# Reading an Antibody Interface on a NifU C-terminal Domain

Target, the bacterial NIF system FeS cluster assembly NifU C-terminal domain-containing protein: MTKSPIQSEVERVLDAMRPVIQEDGGDIELVSVDEAGNVKIRFQGACVSCPSRAMTLQSLIERNLREYVPGFASVTAEEA

Starting binder, an antibody Fv with heavy chain (HC) and light chain (LC) variable domains: VH: QVQLQQSGPELVRPGASVKMSCKASGYTFTDEVIHWVKQRPGQALEWIGMIRTDTGSATLNQKFRGKATLNVDKSSNTAYMQLSSLTSEDSAVYYCARIYNGKSYWGQGTTLTVSS VL: DIQMTQSPASLSASVGETVTITCRASENVGFFLTWYQQKQGKSPQLLVYNADSLAEGVPSRFSGSGSGTQFSLKINSLQPEDFGGYFCQHTLFEPLTFGGGTKLEVK

Folding the sequences together gives this model.
């Protein structure tokens, strides 16, 4: 598996978020990062059953990626 | 060059409201946020909140709930903050900031003086 | 809310010295910590993001380190332009609180 610099930074961001997500019984998974910087994620557990919490967490992730990860374009969440 | 240009200094009486602006130049608002920060003389920076420039959705520090209201006008490329029920505790310099791609862009600050 | 405790509050040093400023977070913030420099009468300027990444144009004598709850900013071989204010801020969960600041003064 080849890791791009942007994929490594995205993983770093998601890992920092996971303790809070896991505290509520959820988790988050990186699905893909393409060459244009489009990121796909998947929420798991309790996060799937609460859309407003999932939207809040996605917005938090997006802010950190856009502000601090060069090359970032977008983040979308896949359906479980 | 990306710049945030803030409105000029304000001198207001206690109990009034004030609305200050933060106009972006060198880029057009996209799906990002504008942060607002307070700094009283000789004191630390205090995060007020942020507003998404694409939706106008704001997140406030609970300390500023009821005090600050954040808005954007995409057609004029400008973010706004209104402070209400002013007291001497609101006298400070207020900054807007954009962080993008590992770089920060700060307005020059708006000085608010609340004087009886 | 996550509290940021910054120390020291003030620090006197001479040009050419090496100084270290610290921040402690009340909760795990991972790598989501920034350092800002603020010279008197000026807007803050980003020095370090993601705990250890230098912002563009920042001299290599600055370095950030740490993760989780303990973070440091080190300035090697102080230059005259380095005197001023320094602030940390976590960037994980709202509110994005700042540390109390460190005033770095010439001895």
């Amino acid at each position: 598996m080849t890791k791009s610099p942007i994929q490594s930074e995205v993983e770093r961001v998601l890992d920092a978020m996971r303790p809070v997500i896991q505290e509520d019984g959820g988790d988050i998974e990186l699905v893909s990062v393409d060459e244009a910087g489009n990121v796909k994620i998947r929420f798991q557990g309790a996060c799937v059953s609460c859309p407003s919490r999932a939207m809040t967490l996605q917005s938090l992730i997006e802010r950190n990626l856009r502000e601090y990860v060069p090359g970032f374009a977008s983040v979308t969440a896949e359906e479980a | 060059q990306v710049q945030l240009q803030q409105s000029g200094p304000e001198l207001v009486r206690p109990g009034a409201s004030v609305k200050m602006s933060c106009k972006a130049s060198g880029y057009t608002f996209t799906d990002e946020v504008i942060h607002w920060v307070k700094q009283r003389p000789g004191q630390a920076l205090e995060w007020i909140g942020m507003i998404r420039t694409d939706t106008g959705s704001a997140t406030l520090n609970q300390k500023f709930r009821g005090k600050a209201t954040l808005n954007v006008d995409k057609s004029s490329n400008t973010a706004y903050m209104q402070l209400s029920s002013l007291t001497s505790e609101d006298s400070a310099v207020y900054y807007c900031a954009r962080i993008y791609n590992g770089k920060s862009y700060w307005g020059q600050g708006t000085t608010l003086t609340v004087s009886s | 809310d996550i509290q940021m405790t910054q120390s020291p509050a003030s620090l006197s040093a001479s040009v050419g010295e090496t100084v270290t400023i610290t921040c402690r977070a009340s909760e795990n913030v991972g790598f989501f910590l920034t350092w800002y420099q603020q010279k008197q009468g000026k807007s803050p300027q980003l020095l370090v993001y993601n705990a250890d990444s230098l912002a563009e144009g920042v001299p290599s004598r600055f370095s950030g380190s740490g993760s989780g709850t303990q973070f440091s900013l080190k300035i090697n071989s102080l230059q005259p332009e380095d005197f001023g204010g320094y602030f940390c801020q976590h960037t994980l969960f709202e509110p994005l609180t700042f540390g109390g600041g460190t005033k770095l003064e010439v001895k």

Residues are numbered sequentially along each chain shown, so the antibody numbers follow no standard antibody scheme. Every structure and outcome below is computed, not measured: likely, perhaps, but unverified.

The target surface is largely helical, drawn from residues 12 to 20 and 60 to 68, with a loop at Pro70 and Gly71. It mixes two characters. Val13, Ala16, Met17, Val20 and Leu60 offer apolar surface, while Arg12, Arg63 and Arg66 bring positive charge, with Glu67 as an acidic neighbor and Tyr68 as an aromatic one.

In the starting model, the light chain covers most of the apolar part with LC Phe31, Phe32, Leu92 and Phe93, and LC Glu94 forms a salt bridge with target Arg63. The heavy chain works around Arg66 and Glu67: HC Asp31 pairs with Arg66, HC His35 hydrogen-bonds to Glu67, and the backbones of HC Asn101 and Gly102 also bond to Glu67. Each step below changes the working design, meaning the best design so far.

## Step 1: LC L96D

The substitution is L96D in LC CDR3. Regarding the target, the L96D variant is predicted to be a worse binder than the working design, which stays as it was. LC Leu96 rests against the side chain of target Arg63. Asp96 forms a salt bridge with that arginine instead, but the salt bridge from LC Glu94 and the backbone hydrogen bond from LC Leu92, both to Arg63, disappear. A likely reading is that the new acid duplicates a charge partner Arg63 already has, at the cost of apolar contact.

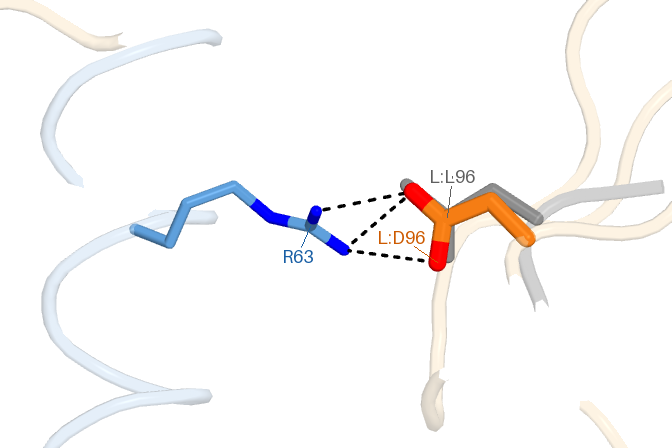
Close-up of LC L96D, with the old side chain in gray, the new one in orange and target Arg63 in blue. Only one of the repeated predictions is pictured each time, with dashes for its possible hydrogen bonds; the text counts only contacts that most of the models share.

## Step 2: HC Y100E, LC F31P/F93D

Three substitutions arrive together: Y100E in HC CDR3, F31P in LC CDR1 and F93D in LC CDR3. For this variant the predicted affinity shows a loss, and the working design is kept. HC Tyr100 lies against target Arg66, whereas Glu100 makes only faint contact with Arg66 and Glu67. LC Phe31 moves from Arg12 to Ala16 on becoming proline. LC Phe93 sits on Val20 and Leu60, and Asp93 hardly reaches them. A charged group probably suits that apolar patch poorly, though the step cannot say which substitution matters most.

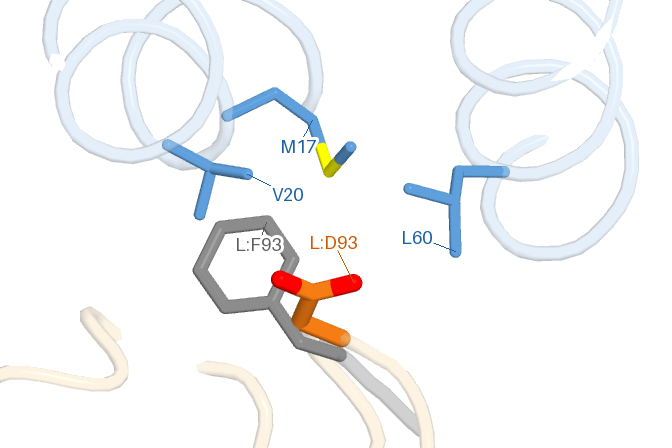
Close-up of LC F93D, with target Met17, Val20 and Leu60.

## Step 3: HC N101F/G102R, LC L92E

This step combines N101F and G102R in HC CDR3 with L92E in LC CDR3. Judged against the working design, the variant's predicted hold on the target is far looser, so nothing is carried forward. In the working design, HC Asn101 and Gly102 bond backbone to backbone with target Glu67, Asn101 also touches Pro70, and LC Leu92 covers Met17 while its backbone bonds to Arg63. The model finds no trustworthy placement for the variant, so there are no new contacts to read. Three large changes of size or charge at once may be more than the interface can absorb, but their shares are unknown.

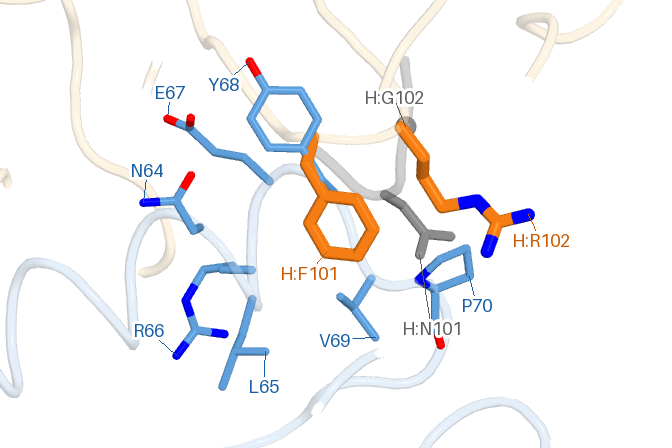
Close-up of HC N101F/G102R laid onto the earlier design's pose, with target Asn64, Leu65, Arg66, Glu67, Tyr68, Val69 and Pro70.

## Step 4: HC G102K

Here G102K, in HC CDR3, is tested alone. The substitution is predicted to make the binder hold the target far worse, and the working design is unchanged. HC Gly102 has no side chain, and its backbone bonds to the backbone of target Glu67. With lysine there, the model again gives no reliable pose. The likely reason is size: a long side chain where there was none. This single change shows that position 102 can be costly by itself, which fits the previous step without proving what drove it.

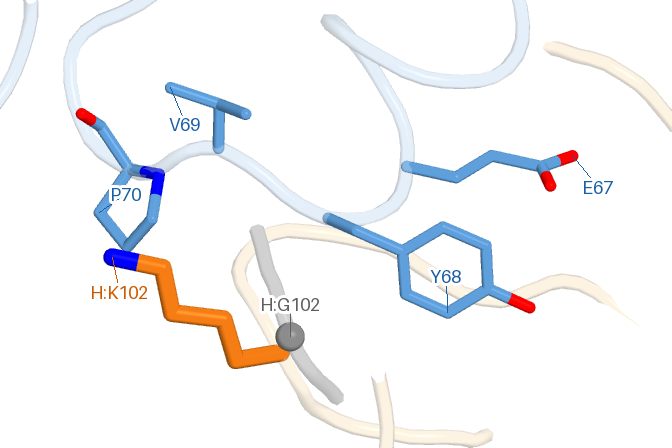
Close-up of HC G102K laid onto the earlier design's pose, with target Glu67, Tyr68, Val69 and Pro70.

## Step 5: HC D31W

The substitution is D31W in HC CDR1. Once it is made, the predicted interaction with the target is preserved at about the level of the working design, which is retained. HC Asp31 has a salt bridge and a backbone hydrogen bond to target Arg66, but also lies near the like-charged Glu62. Trp31 gives up both bonds and spreads against Arg66. The broad aromatic surface perhaps makes up for the lost charge pairing, so this position seems to accept either kind of contact with the arginine.

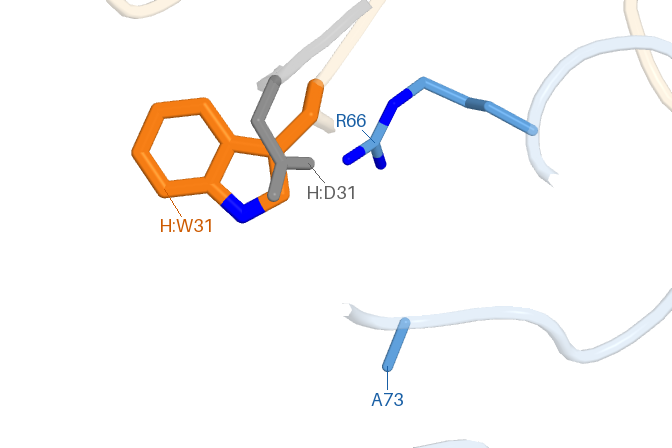
Close-up of HC D31W, the old binder laid onto the new pose, with target Arg66 and Ala73.

## Step 6: LC Y49V

The substitution is Y49V, in the LC framework. Applied to this binder, it yields a predicted binder about equivalent to the working design, which stays in place. LC Tyr49 rests against target Tyr68, and so does the smaller Val49. Apolar contact appears to be enough here, with no evident need for an aromatic ring.

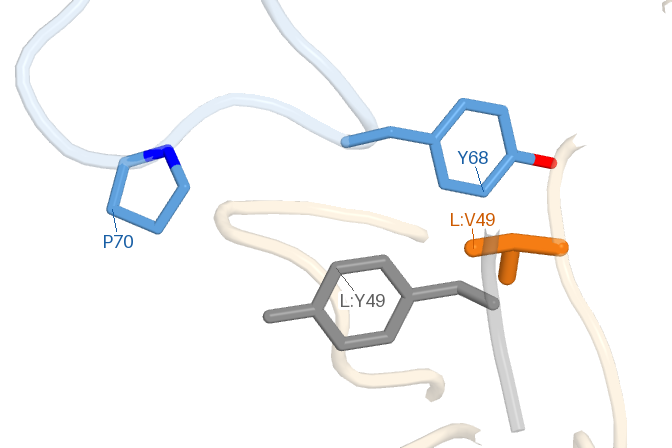
Close-up of LC Y49V, with target Tyr68 and Pro70.

## Step 7: LC T91L

The substitution is T91L in LC CDR3. Regarding the target, this variant is predicted to be a far worse binder than the working design, which remains the reference. LC Thr91 touches target Tyr68, while its backbone bonds to Arg63 and Asn64. With leucine the model settles on no dependable pose, so the replacement's contacts cannot be read. Leucine is bulkier than threonine and lacks its hydroxyl; either difference could be responsible.

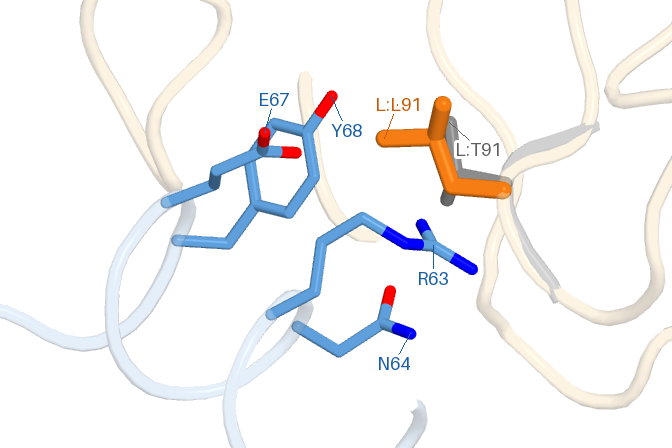
Close-up of LC T91L laid onto the earlier design's pose, with target Arg63, Asn64, Glu67 and Tyr68.

## Step 8: HC Y100W, LC F32L/E94R

Three substitutions are made: Y100W in HC CDR3, F32L in LC CDR1 and E94R in LC CDR3. Together they give a large loss in predicted affinity, and the working design stands. The old contacts are HC Tyr100 on target Arg66, LC Phe32 across Val13, Ala16, Met17 and Asn64, and the salt bridge from LC Glu94 to Arg63. No convincing pose emerges for the variant. One suspect is E94R, which would set a positive charge where an acid had paired with an arginine, but the step does not isolate it.

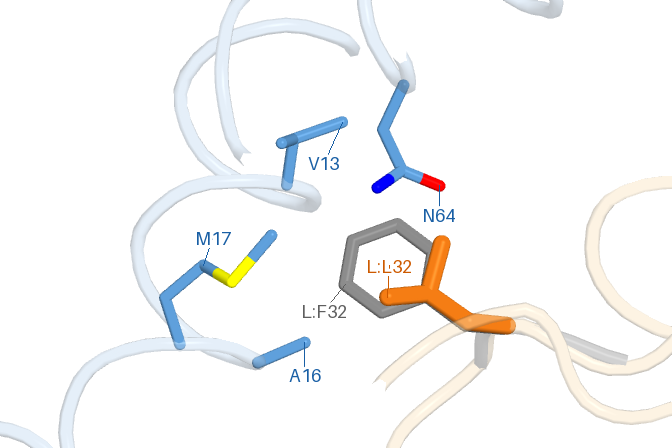
Close-up of LC F32L laid onto the earlier design's pose, with target Val13, Ala16, Met17 and Asn64.

## Step 9: LC Y49E/T91S/F93K

All three substitutions are in the light chain: Y49E in the framework, and T91S and F93K in CDR3. Judged against the working design, the variant's hold on the target is predicted to be looser, and it is set aside. LC Glu49 has little contact with target Tyr68. Ser91 keeps a backbone bond to Arg63 and gains a hydrogen bond to Tyr68. Lys93 still touches Val20 and forms a salt bridge with Glu23, but loses Leu60. Elsewhere, the HC Asn101 bond to Glu67 and the LC Leu92 backbone bond to Arg63 vanish. The new salt bridge evidently does not offset the combined losses in the model.

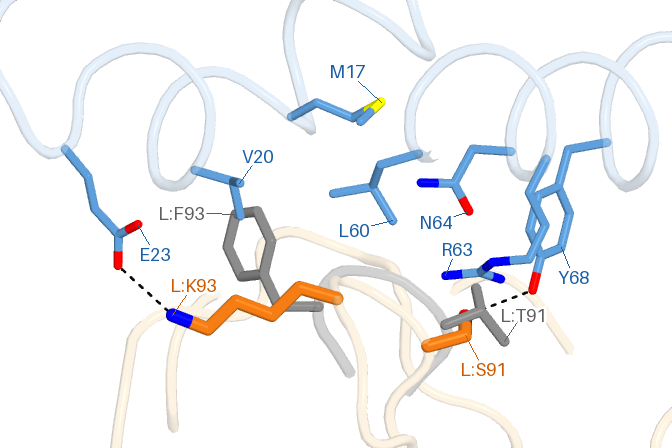
Close-up of LC F93K/T91S, with target Met17, Val20, Glu23, Leu60, Arg63, Asn64 and Tyr68.

## Step 10: LC L92V

The substitution is L92V in LC CDR3. It is predicted to make the binder hold the target worse, so the working design keeps its leucine. LC Leu92 covers target Met17; Val92 touches Val20 instead, though its backbone still bonds to Arg63. LC Ser53 gains a hydrogen bond to Arg12, while LC Phe31 loses its contact there. Valine is apolar too, so the shorter side chain is the likelier problem.

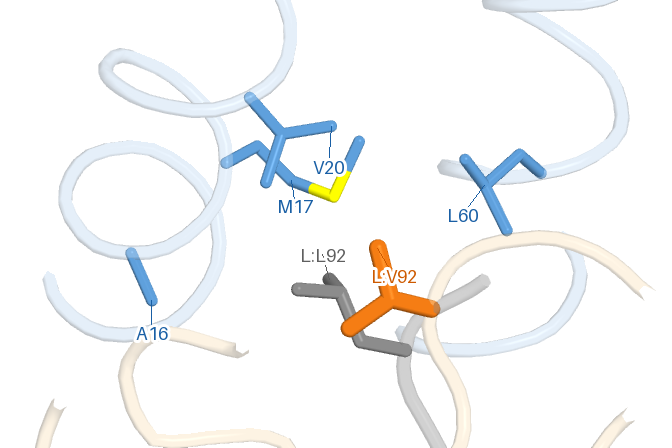
Close-up of LC L92V, with target Ala16, Met17, Val20 and Leu60.

## Step 11: HC V33Y

The substitution is V33Y in HC CDR1. Once it is made, the predicted interaction with the target is strengthened, and the variant becomes the working design. HC Val33 makes only slight contact with target Arg63 and Glu67. Tyr33 lies firmly against Arg63. The larger side chain probably gains by covering more of the arginine.

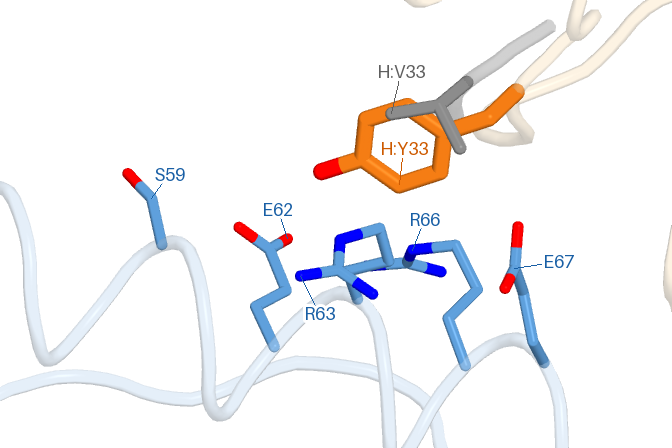
Close-up of HC V33Y, with target Ser59, Glu62, Arg63, Arg66 and Glu67.

## Step 12: HC N101D

The substitution is N101D in HC CDR3, now alongside Tyr33. Applied to this binder, it yields a predicted binder about equivalent to the working design, which keeps Asn101. HC Asp101 retains the backbone bond to target Glu67 and the contact with Pro70. It adds a backbone bond to Arg66 and a side-chain bond to the backbone of Gly71. These extra bonds bring no clear predicted benefit, and the contacts do not explain why.

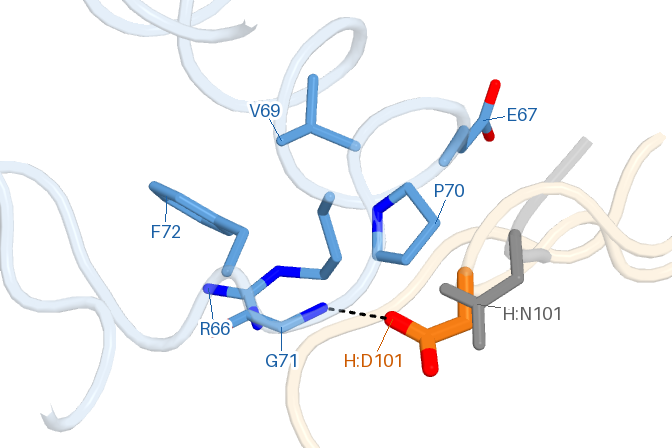
Close-up of HC N101D, with target Arg66, Glu67, Val69, Pro70, Gly71 and Phe72.

## Step 13: LC F93I

The substitution is F93I in LC CDR3. Regarding the target, the F93I variant is predicted to be a better binder than the working design, and it takes that place. LC Phe93 touches target Val20 and Leu60, while Ile93 is seen against Leu60 only. Isoleucine keeps the apolar character this patch seems to want, but the contact list does not explain the improvement.

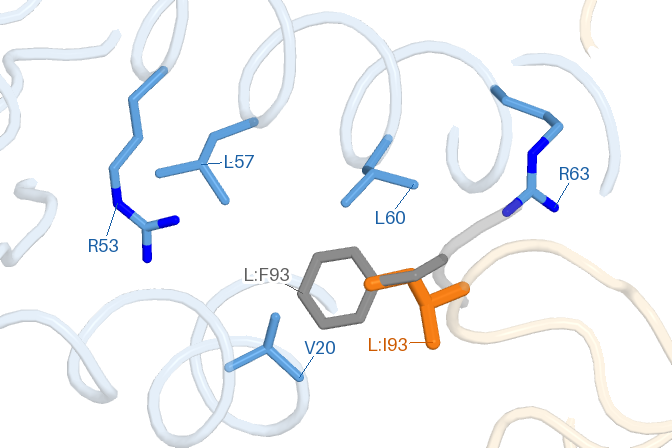
Close-up of LC F93I, with target Val20, Arg53, Leu57, Leu60 and Arg63.

## Step 14: HC Y33I

The substitution is Y33I in HC CDR1, at the position changed in step 11. The predicted affinity is at about parity, and the working design keeps Tyr33. HC Ile33, like Tyr33, rests against target Arg63, and HC Arg52 no longer sits near the like-charged Arg66. Since isoleucine does about as well, the ring itself is probably not essential; a side chain larger than valine may be what counts.

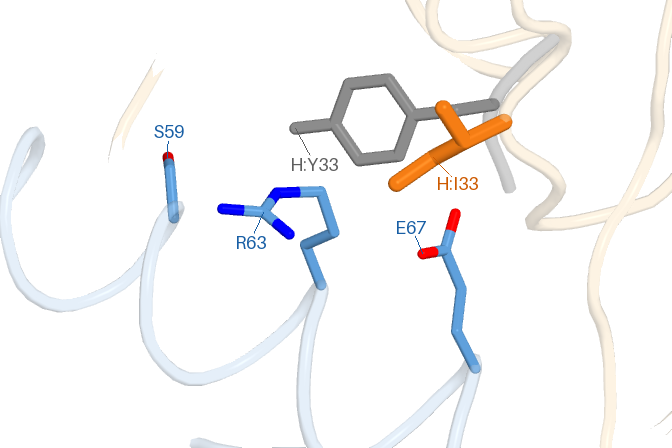
Close-up of HC Y33I, with target Ser59, Arg63 and Glu67.

## Step 15: HC E32S/R52D/N101D

Three heavy-chain substitutions come together: E32S in CDR1, R52D in CDR2 and N101D in CDR3. Judged against the working design, the variant's predicted hold on the target is firmer, and all three are carried forward. HC Ser32 and Asp52 have no steady target contact, so Arg52 gives up its salt bridge with Glu62 along with its place near the like-charged Arg66. HC Asp101 keeps its backbone bond to Glu67 and its contact with Pro70. HC Asp31 loses its bonds to Arg66, HC Tyr100 shifts from Arg66 to Pro70, HC Tyr33 gains Glu67, and LC Asn28 reaches Pro19. N101D alone was about neutral in step 12, in a slightly different background, so the gain cannot be pinned on it, nor on either partner.

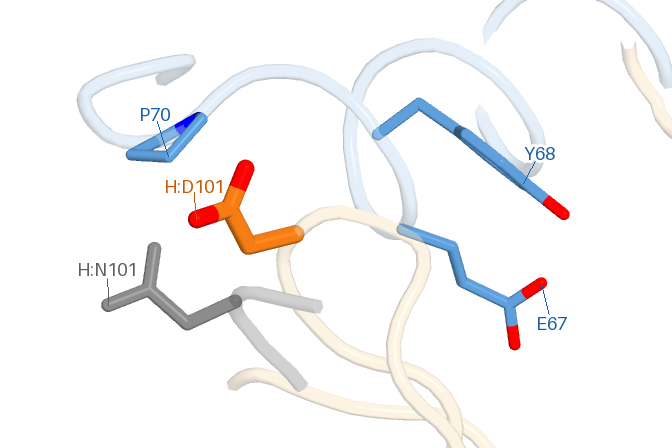
Close-up of HC N101D, the old binder laid onto the new pose, with target Glu67, Tyr68 and Pro70.

## Step 16: HC D101S, LC T91V/L92N

The step joins D101S in HC CDR3 with T91V and L92N in LC CDR3. The combination is predicted to make the binder hold the target worse, and the working design remains that of step 15. HC Ser101 keeps the Glu67 backbone bond and the Pro70 contact, and adds a backbone bond to Arg66. LC Val91 trades a hydrogen bond to Tyr68 for apolar contact. LC Asn92 keeps a backbone bond to Arg63 but loses Met17 and Val20. Placing a polar side chain against that apolar pair is a plausible cost, though the three effects are not separated.

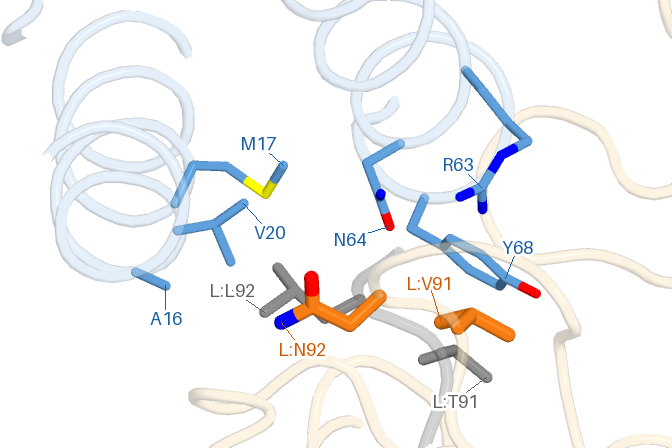
Close-up of LC L92N/T91V, with target Ala16, Met17, Val20, Arg63, Asn64 and Tyr68.

## What this target wants from a binder

The best design overall is the one from step 15, carrying HC V33Y/E32S/R52D/N101D and LC F93I. It is predicted to bind far better than the starting design.

Final binder: VH: QVQLQQSGPELVRPGASVKMSCKASGYTFTDSYIHWVKQRPGQALEWIGMIDTDTGSATLNQKFRGKATLNVDKSSNTAYMQLSSLTSEDSAVYYCARIYDGKSYWGQGTTLTVSS VL: DIQMTQSPASLSASVGETVTITCRASENVGFFLTWYQQKQGKSPQLLVYNADSLAEGVPSRFSGSGSGTQFSLKINSLQPEDFGGYFCQHTLIEPLTFGGGTKLEVK

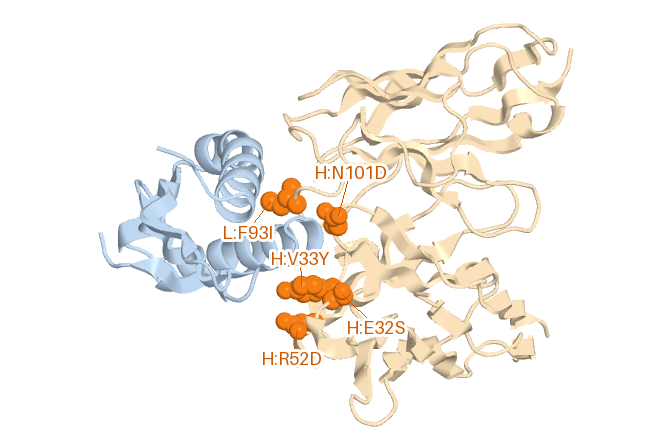
The whole final complex, with the target in pale blue, the binder in pale orange and the side chains that differ from the start as orange spheres.

The predictions favor a light chain that presents apolar side chains to Met17, Val20 and Leu60. At LC 92, leucine is preferred to valine, and the polar or charged replacements appear only in losing combinations. At LC 93, isoleucine is preferred to phenylalanine, while aspartate and lysine also appear only in losing combinations. LC Phe31 and Phe32 cover Ala16 and its neighbors, but were never tested singly.

Around Arg63, the predictions favor one acid at LC 94 beside an apolar residue at LC 96, rather than acids at both. They also favor tyrosine or isoleucine over valine at HC 33.

Near Glu67, the advice is to keep glycine at HC 102, since lysine alone is predicted to be very costly, and to leave HC His35, whose hydrogen bond persists but was never probed. HC 101 accepts asparagine or aspartate about equally. At LC 91, threonine is the safe choice: leucine is strongly disfavored, and serine and valine were seen only in losing company.

Other positions look more forgiving. HC 31 takes aspartate or tryptophan, and LC 49 takes tyrosine or valine, with little predicted difference. The main things to avoid are charge against the apolar patch, bulk at HC 102 or LC 91, and the assumption that an added salt bridge or hydrogen bond must improve binding.